The target is the putative HAD-hydrolase YfnB from Bacillota: MITTILWDVDATLLDFLAAEKAAIKKLFQEFDLGECTDEMIRRYSKINRSYWEQLECGELTKPEVLVGRFREFFETEGICSDVAEAFNERYQLCLGDTIVFRDDSYKIVKYLRGKVKQYVVSNGTVVAQEKKLRLSGLGELMDGIFLSEALGVEKPNVEFFERMFETIGPVEKDQVLIVGDSLTSDIRGGNNAGIKTCWYNPDHKERYADVKIDYEIADLHEIYDIIGTGEWE

The starting design is an 81-residue minibinder: SSHKPPVRYLLNYARELLEEAEKIGSPKLEGVIEALRKAISILEEILAKEEATIEDILTINHAAFQLLAYNPKVMEEIAKQ

A model of the two together, with the target as the first chain:
């Protein structure tokens, strides 16, 4: 029986692409960078994913990811990349301005409050994630938050989870479920930590990493079947 | 040194929350004000360090969570009780 859920936020509880698109388009206007098309956003998203994957493999640090993705994006788009650092600083603040819940996730988290322990586990920055969690109202529903920037280590590193468990105290690992959209961060992290894993895969992507997936869902309401909510009805 | 940017962000936000709580002036916020002052003091100590210890890192994470509990909307609701 699952008694503890670890939630990823971006692309799991919240629609990250909606927030990303809105923030980048706003900042193109703010920095006077010209037209920002949906195709440009798609190219940025691919670059951004590549940078985060390099962080997950230990090839880049978080500061290198945060600015480097914008330097590469601007260079690819023929835009002067000198503004990349300032752009990223504004981007961190803007990401929280667009709150779109995946699958009514706010209601799911609120319903589960008091029934299971619920924690945030995120590789995002403190600046971006604090604002998202505050403005969405999700933060006040959680039993704790664990942000890699504050912890000094990132998913999928087992030490992220070790520091988390030191904070929340003793829990049986077979009762802990991580829920996230990233096989290389959330699911591999769960494998490394020895906990149950739930891959949130609403787009029905093919499996792209060698990991152990205990559950695969396409709608967050399916969590109720995994944690045995029938006893709570 | 890598601990300093997130600590500066949290410290600035905690100071804004404390200012807000003091402006409201409700005696029902006395516990919130005390918690905010303690969080500010601890974060200031950690910010002054050249290197953060593991204990400091866990403290930073706890402060992030604690400040979510005392956002301005929550403080206004407490004051209305």
């Amino acid at each position: 029986m699952i008694t503890t859920i670890l939630w990823d936020v971006d692309a799991t509880l919240l629609d990250f692409l909606a927030a990303e698109k809105a923030a980048i388009k706003k900042l193109f206007q703010e920095f006077d960078l010209g037209e920002c098309t949906d195709e440009m956003i798609r190219r940025y998203s691919k670059i951004n994913r590549s940078y985060w994957e390099q962080l997950e493999c230990g090839e880049l640090t978080k500061p290198e990811v945060l600015v480097g993705r914008f330097r590469e994006f601007f260079e690819t788009e023929g835009i002067c990349s000198d503004v990349a650092e300032a752009f990223n600083e504004r981007y961190q603040l803007c990401l929280g301005d667009t709150i779109v819940f995946r699958d009514d996730s706010y209601k799911i988290v609120k319903y589960l409050r008091g029934k299971v322990k619920q924690y945030v586990v995120s590789n995002g920055t403190v600046v971006a994630q604090e604002k998202k969690l505050r403005l969405s109202g999700l933060g006040e529903l959680m039993d704790g938050i664990f942000l890699s920037e504050a912890l000094g280590v990132e998913k999928p590193n087992v030490e992220f989870f070790e520091r988390m468990f030191e904070t929340i105290g003793p829990v049986e690992k077979d009762q802990v479920l991580i829920v996230g959209d990233s096989l290389t961060s959330d699911i591999r992290g769960g494998n490394n930590a020895g906990i149950k894993t739930c891959w949130y895969n609403p787009d029905h992507k093919e499996r792209y990493a060698d990991v152990k997936i205990d559950y695969e869902i396409a709608d967050l309401h399916e969590i109720y079947d995994i944690i045995g909510t029938g006893e709570w009805e | 040194s890598s601990h300093k940017p997130p600590v500066r962000y949290l410290l600035n936000y905690a100071r804004e929350l404390l200012e807000e709580a003091e402006k409201i002036g409700s005696p029902k916020l006395e516990g919130v004000i005390e918690a905010l002052r303690k969080a500010i003091s601890i974060l200031e100590e950690i910010l002054a360090k050249e290197e953060a210890t593991i204990e400091d890192i866990l403290t930073i994470n706890h402060a992030a969570f604690q400040l979510l509990a005392y956002n301005p909307k929550v403080m206004e609701e407490i004051a209305k009780q």

The site combines target helices with a strand running from G144 to L147. From the binder's first helix, P6, Y9, L10 and Y13 lie mainly against target V126, V127, E130 and R134. The binder's third helix covers the strand and its surroundings, including target A150, L151 and R163. Throughout, any residue numbered above 81 is the target's. All structures and binding changes here are computational predictions, not observations.

## Mutant 1: Y13→F

Binder Y13 rests against target E130 and R134 and hydrogen-bonds to R134. Consider removing its hydroxyl, which is predicted to worsen binding. The mutant cannot be placed reliably on the target, so loss of the hydrogen bond is only a possible cause. The starting sequence remains the working design.

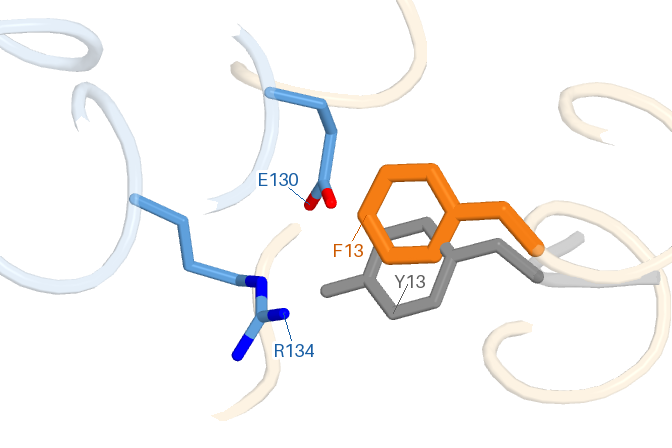
Y13→F beside target E130 and R134, with the old side chain gray, the new one orange and target residues blue. These views use one predicted model apiece and draw its polar contacts as dashes; the discussion ignores those that don't recur across predictions.

## Mutant 2: Y13→R

The same tyrosine, against E130 and R134, now becomes arginine. If this substitution goes ahead, the working design is expected to be far outperformed. R13 touches both residues and forms a salt bridge with E130, which may outweigh the nearby positive charge of R134. Y13→R is carried forward.

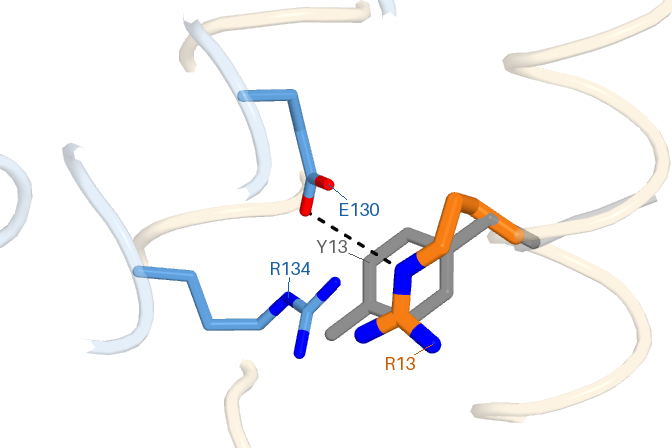
Y13→R beside target E130 and R134.

## Mutant 3: R13→Y, F65→L, N71→Y

Binder R13 pairs with E130, F65 lies across target M142 through I145, and the loop residue N71 grazes E140. This mutant's predicted affinity falls sharply, and it is set aside.

Y13 hydrogen-bonds to E130 and R134, Y71 meets R134, and binder P72 reaches E140. However, L65 leaves the phenylalanine's patch and only brushes L147 and A150, while binder N61 loses its hydrogen bonds to the strand. The third helix may be less well seated, though reversing Y13→R probably contributes too.

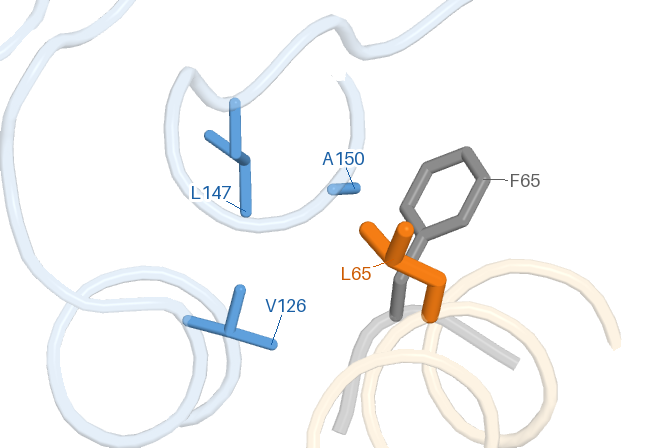
F65→L with target V126, L147 and A150, the old binder laid onto the new pose.

## Mutant 4: L68→F

Binder L68, on the third helix, nestles among E130, L133, R134 and I145. With phenylalanine here, the binder is predicted to hold the target much less strongly. The ring trades contact with R134 for G139, and binder F65 loses M142. The space seems to accept extra bulk only at a neighbour's expense, and L68 stays.

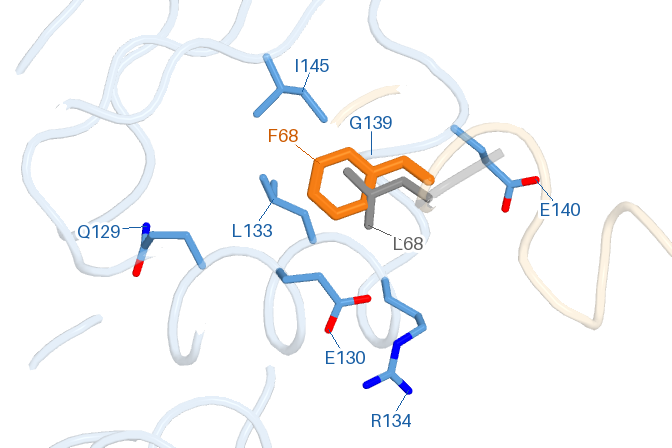
L68→F among target E130, L133, R134, G139 and I145.

## Mutant 5: R13→L, I54→L, I57→R

Binder R13 makes the E130 salt bridge, while on the third helix I54 skims R163 and I57 leans on L151. The modelled outcome is a far tighter binder than the working design, and all three substitutions are carried forward.

L13 touches E130 without a salt bridge, and L54 settles against R163. R57 lies along L151 and G152 and hydrogen-bonds to the backbone of E149 and A150. Arginine suits the exposed carbonyls at a helix end, which is a plausible source of the gain, but its share is not isolated.

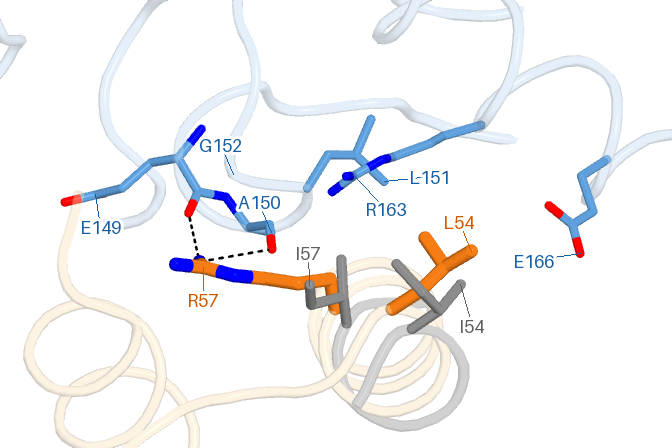
I57→R and I54→L with target E149 through G152, R163 and E166.

## Mutant 6: R57→P

Binder R57 holds the backbone of E149 and A150. Consider proline in its place, which greatly worsens predicted binding. P57 touches only L151, binder Y9 loses V126, and L54 loses R163. Proline cannot donate hydrogen bonds and tends to distort helices, which could explain both the local and distant losses. R57 stays.

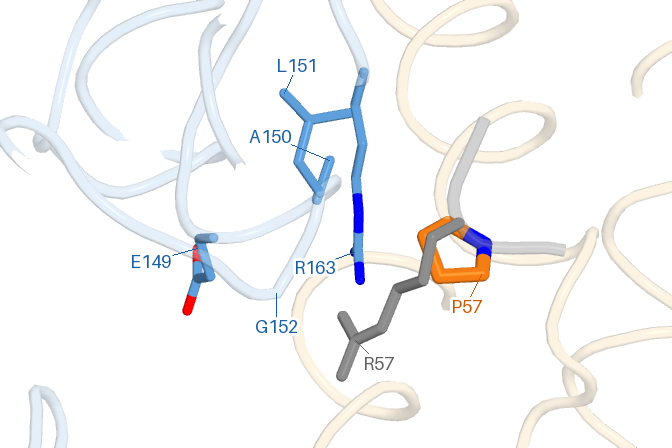
R57→P with target E149 through G152 and R163.

## Mutant 7: S1→E

The binder's first residue makes only glancing contact with target P63 and G152. If it becomes glutamate, the working design is expected to be roughly matched. E1 finds no lasting partner, suggesting that this chain end contributes little. S1 is kept.

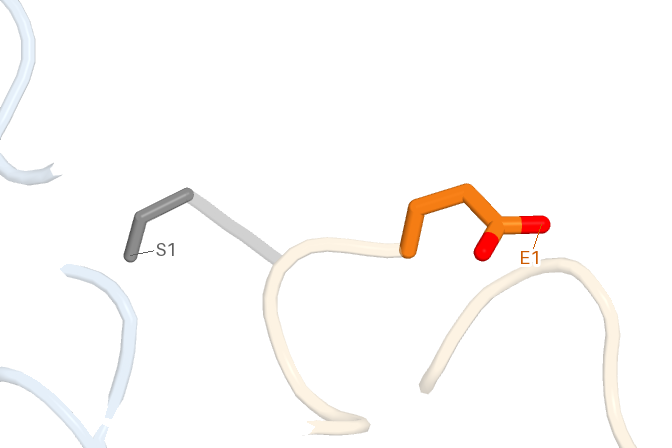
S1→E, the old binder laid onto the new pose, with no target residue near enough to draw.

## Mutant 8: P6→R, L68→I, N71→E

Binder P6 sits on V126 and E149, and L68 on L133, R134 and I145. N71 now touches R134 and hydrogen-bonds to E140. The mutant's computed affinity drops steeply, so nothing is carried forward. No dependable pose emerges to explain the drop. Repulsion between E71 and E140 is one possibility, and poor fit at binder position 6 or 68 is another.

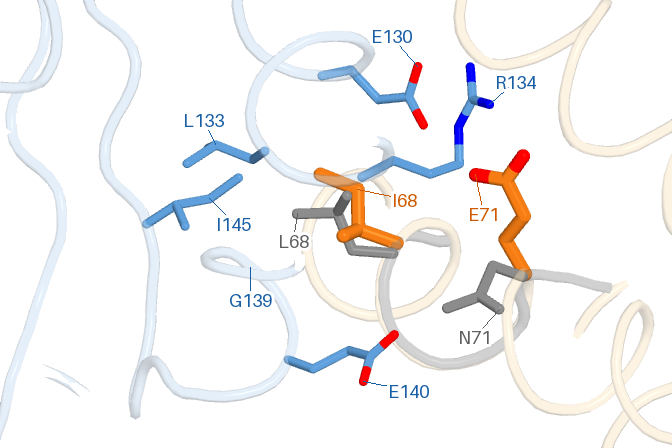
L68→I and N71→E near target L133, R134, E140 and I145, the mutant laid onto the earlier design's pose.

## Mutant 9: L54→R

Binder L54 rests against R163. With arginine here, the design is predicted to bind about as strongly. R54 forms salt bridges with E159 and E166, and binder S1 settles on target P63. But R54 also lies against the positive R163, and binder E55 comes close to the negative E166. Attraction and repulsion may cancel, and L54 stays.

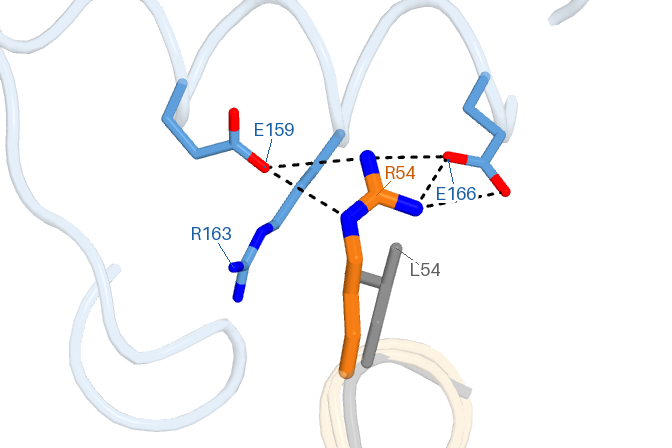
L54→R with target E159, R163 and E166.

## Mutant 10: N61→Q

Binder N61 hydrogen-bonds to the backbone of I145 and L147 and touches F146, A150 and L151. The prediction for glutamine is a looser binder than the working design. Q61 keeps all the same partners, so the contacts do not explain the loss. Its extra methylene may cost some strain or flexibility. N61 is retained.

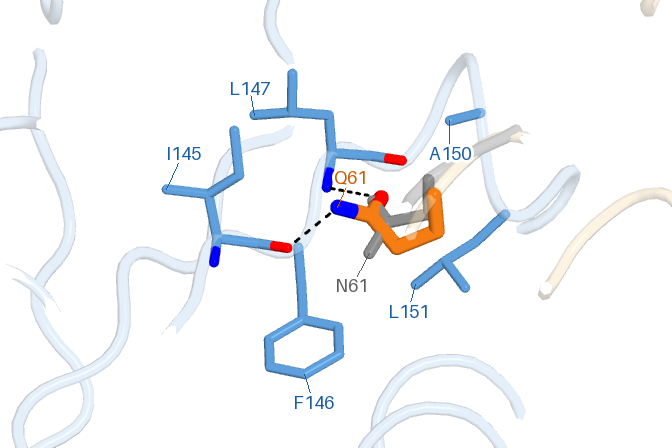
N61→Q with target I145, F146, L147, A150 and L151.

## Mutant 11: L13→R

Binder L13 touches only E130. Consider restoring arginine, which leaves predicted binding about where it is. The E130 salt bridge returns, along with the close approach to R134. In this background, the mixed electrostatics seem worth about as much as leucine's simple packing. L13 stays, and the gain in mutant 5 more likely comes from position 54, 57 or both.

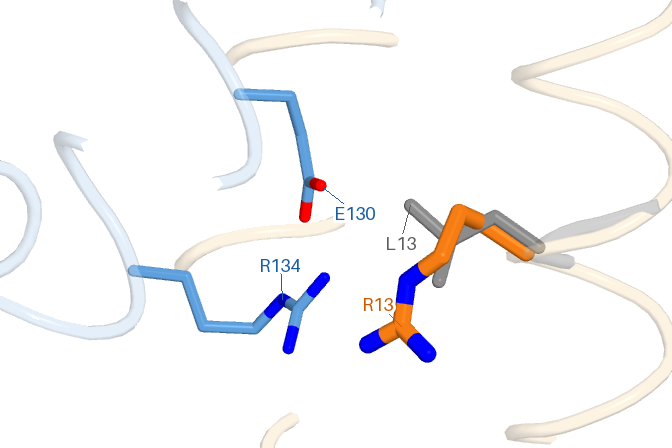
L13→R beside target E130 and R134.

## Mutant 12: A48→E, R57→Y, N61→M

Binder A48, on the second helix, has no consistent target contact, whereas R57 and N61 both hydrogen-bond to target backbone. This mutant's expected affinity is much lower, and it is dropped. E48 remains off the interface. Y57 lies on A150 through G152, and M61 on the strand, A150 and L151, but neither makes hydrogen bonds. Packing apparently cannot replace them.

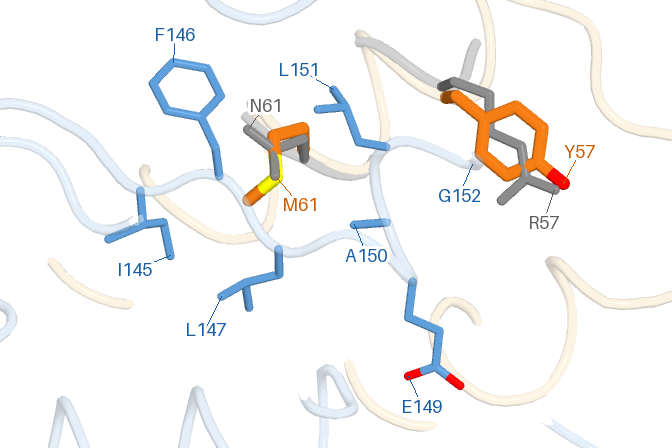
N61→M and R57→Y with target I145 through L147 and E149 through G152.

## Mutant 13: N61→M

Here only N61, the hydrogen-bonding partner of I145 and L147, changes. Given this substitution alone, the binder is predicted to bind far less strongly. M61 covers the same surface, but has no side-chain amide to pair with the strand's backbone. That probably explains the loss, and could be enough to account for mutant 12. The working design stands.

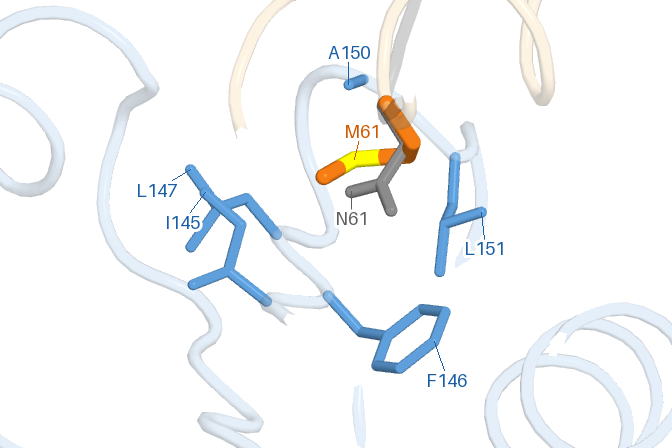
N61→M with target I145, F146, L147, A150 and L151.

## Mutant 14: L54→Y, I60→F, F65→I

Along the binder's third helix, L54 meets R163, I60 meets A150, and F65 covers M142 through I145. The computed result is a much looser binder, and the working design is unchanged. The mutant's placement is too uncertain to give contacts. Crowding by the new rings or loss of F65's broad face could be responsible.

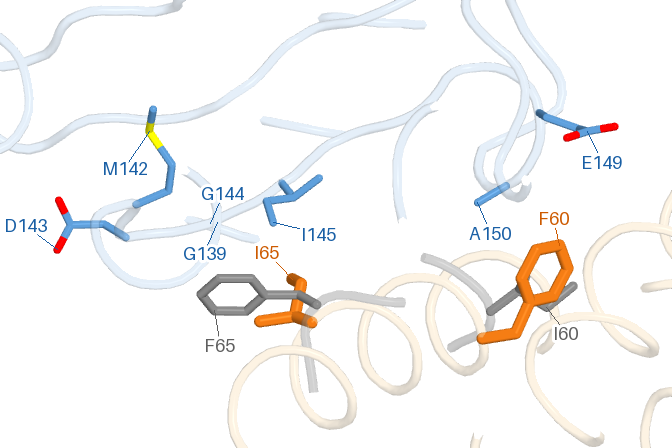
F65→I and I60→F with target M142 through I145, E149 and A150.

## Mutant 15: P6→R, L58→R, N61→W

Binder P6 touches V126 and E149, L58 lies against R163, and N61 bonds to the strand. Consider the three substitutions together, which severely worsen predicted binding and are not kept. With no trustworthy pose, reasons are conjecture: tryptophan cannot reproduce asparagine's amide pairing, and R58 may repel R163.

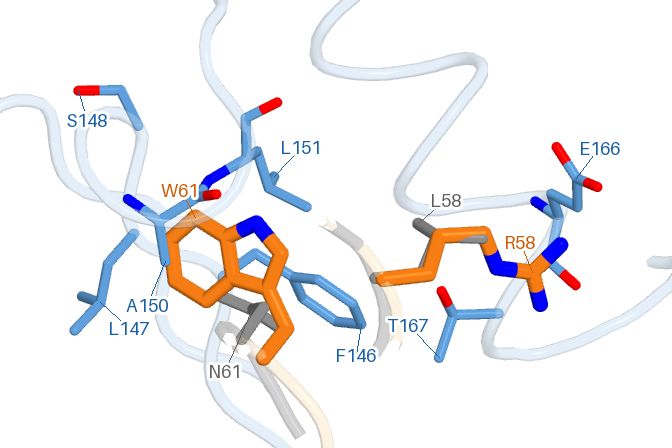
N61→W and L58→R near target F146, L147, L151 and E166, the mutant laid onto the earlier design's pose.

## Mutant 16: L10→Y, R57→F, N71→F

Binder L10 rests on V126, R57 bonds to the backbone of E149 and A150, and N71 bonds to E140. If all three become aromatic, the working design is expected to remain much the better binder, so it is kept. The mutant has no well-defined position on the target. Phenylalanine cannot supply those hydrogen bonds, but no single substitution can be blamed.

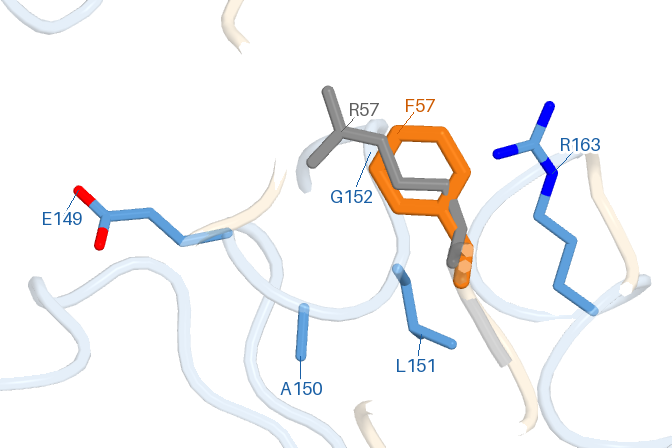
R57→F with target E149 through G152 and R163.

## What the predictions favor

The best design overall is mutant 5, with Y13→L, I54→L and I57→R relative to the start, and far stronger predicted binding: SSHKPPVRYLLNLARELLEEAEKIGSPKLEGVIEALRKAISILEEILAKEEATLEDRLTINHAAFQLLAYNPKVMEEIAKQ

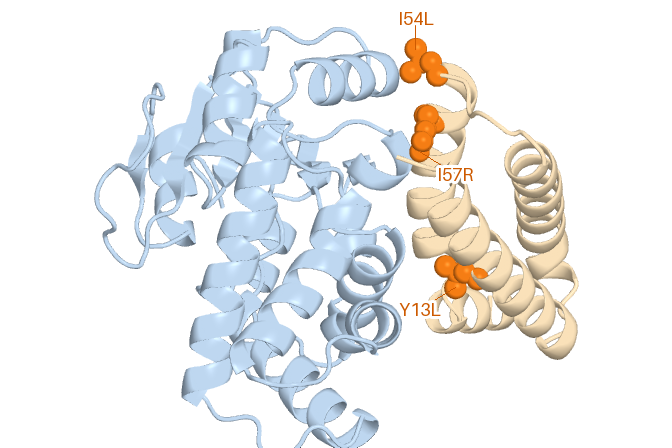
The final complex, target pale blue and binder pale orange, with side chains that differ from the start as orange spheres.

The predictions favor a third helix that hydrogen-bonds to the target's backbone. The clearest case is asparagine at binder position 61, facing I145 and L147, where glutamine does worse and methionine far worse. Arginine at 57 plays a similar part at E149 and A150, though its only lone replacement is the helix-breaking proline.

Around these, the predictions favor closely fitted hydrophobic side chains: leucine over phenylalanine at 68 and, judging only from combined substitutions, phenylalanine at 65. Binder P6, Y9, L10, L58, I60 and N71 complete the interface but are never changed alone. There is more freedom at 13 and 54, where leucine and arginine do about equally well, so an added salt bridge need not improve predicted binding when a like charge is close by.

The predictions argue against aromatic rings at 13 and 68, proline at 57, and trading hydrogen bonds to the target's backbone for packing alone.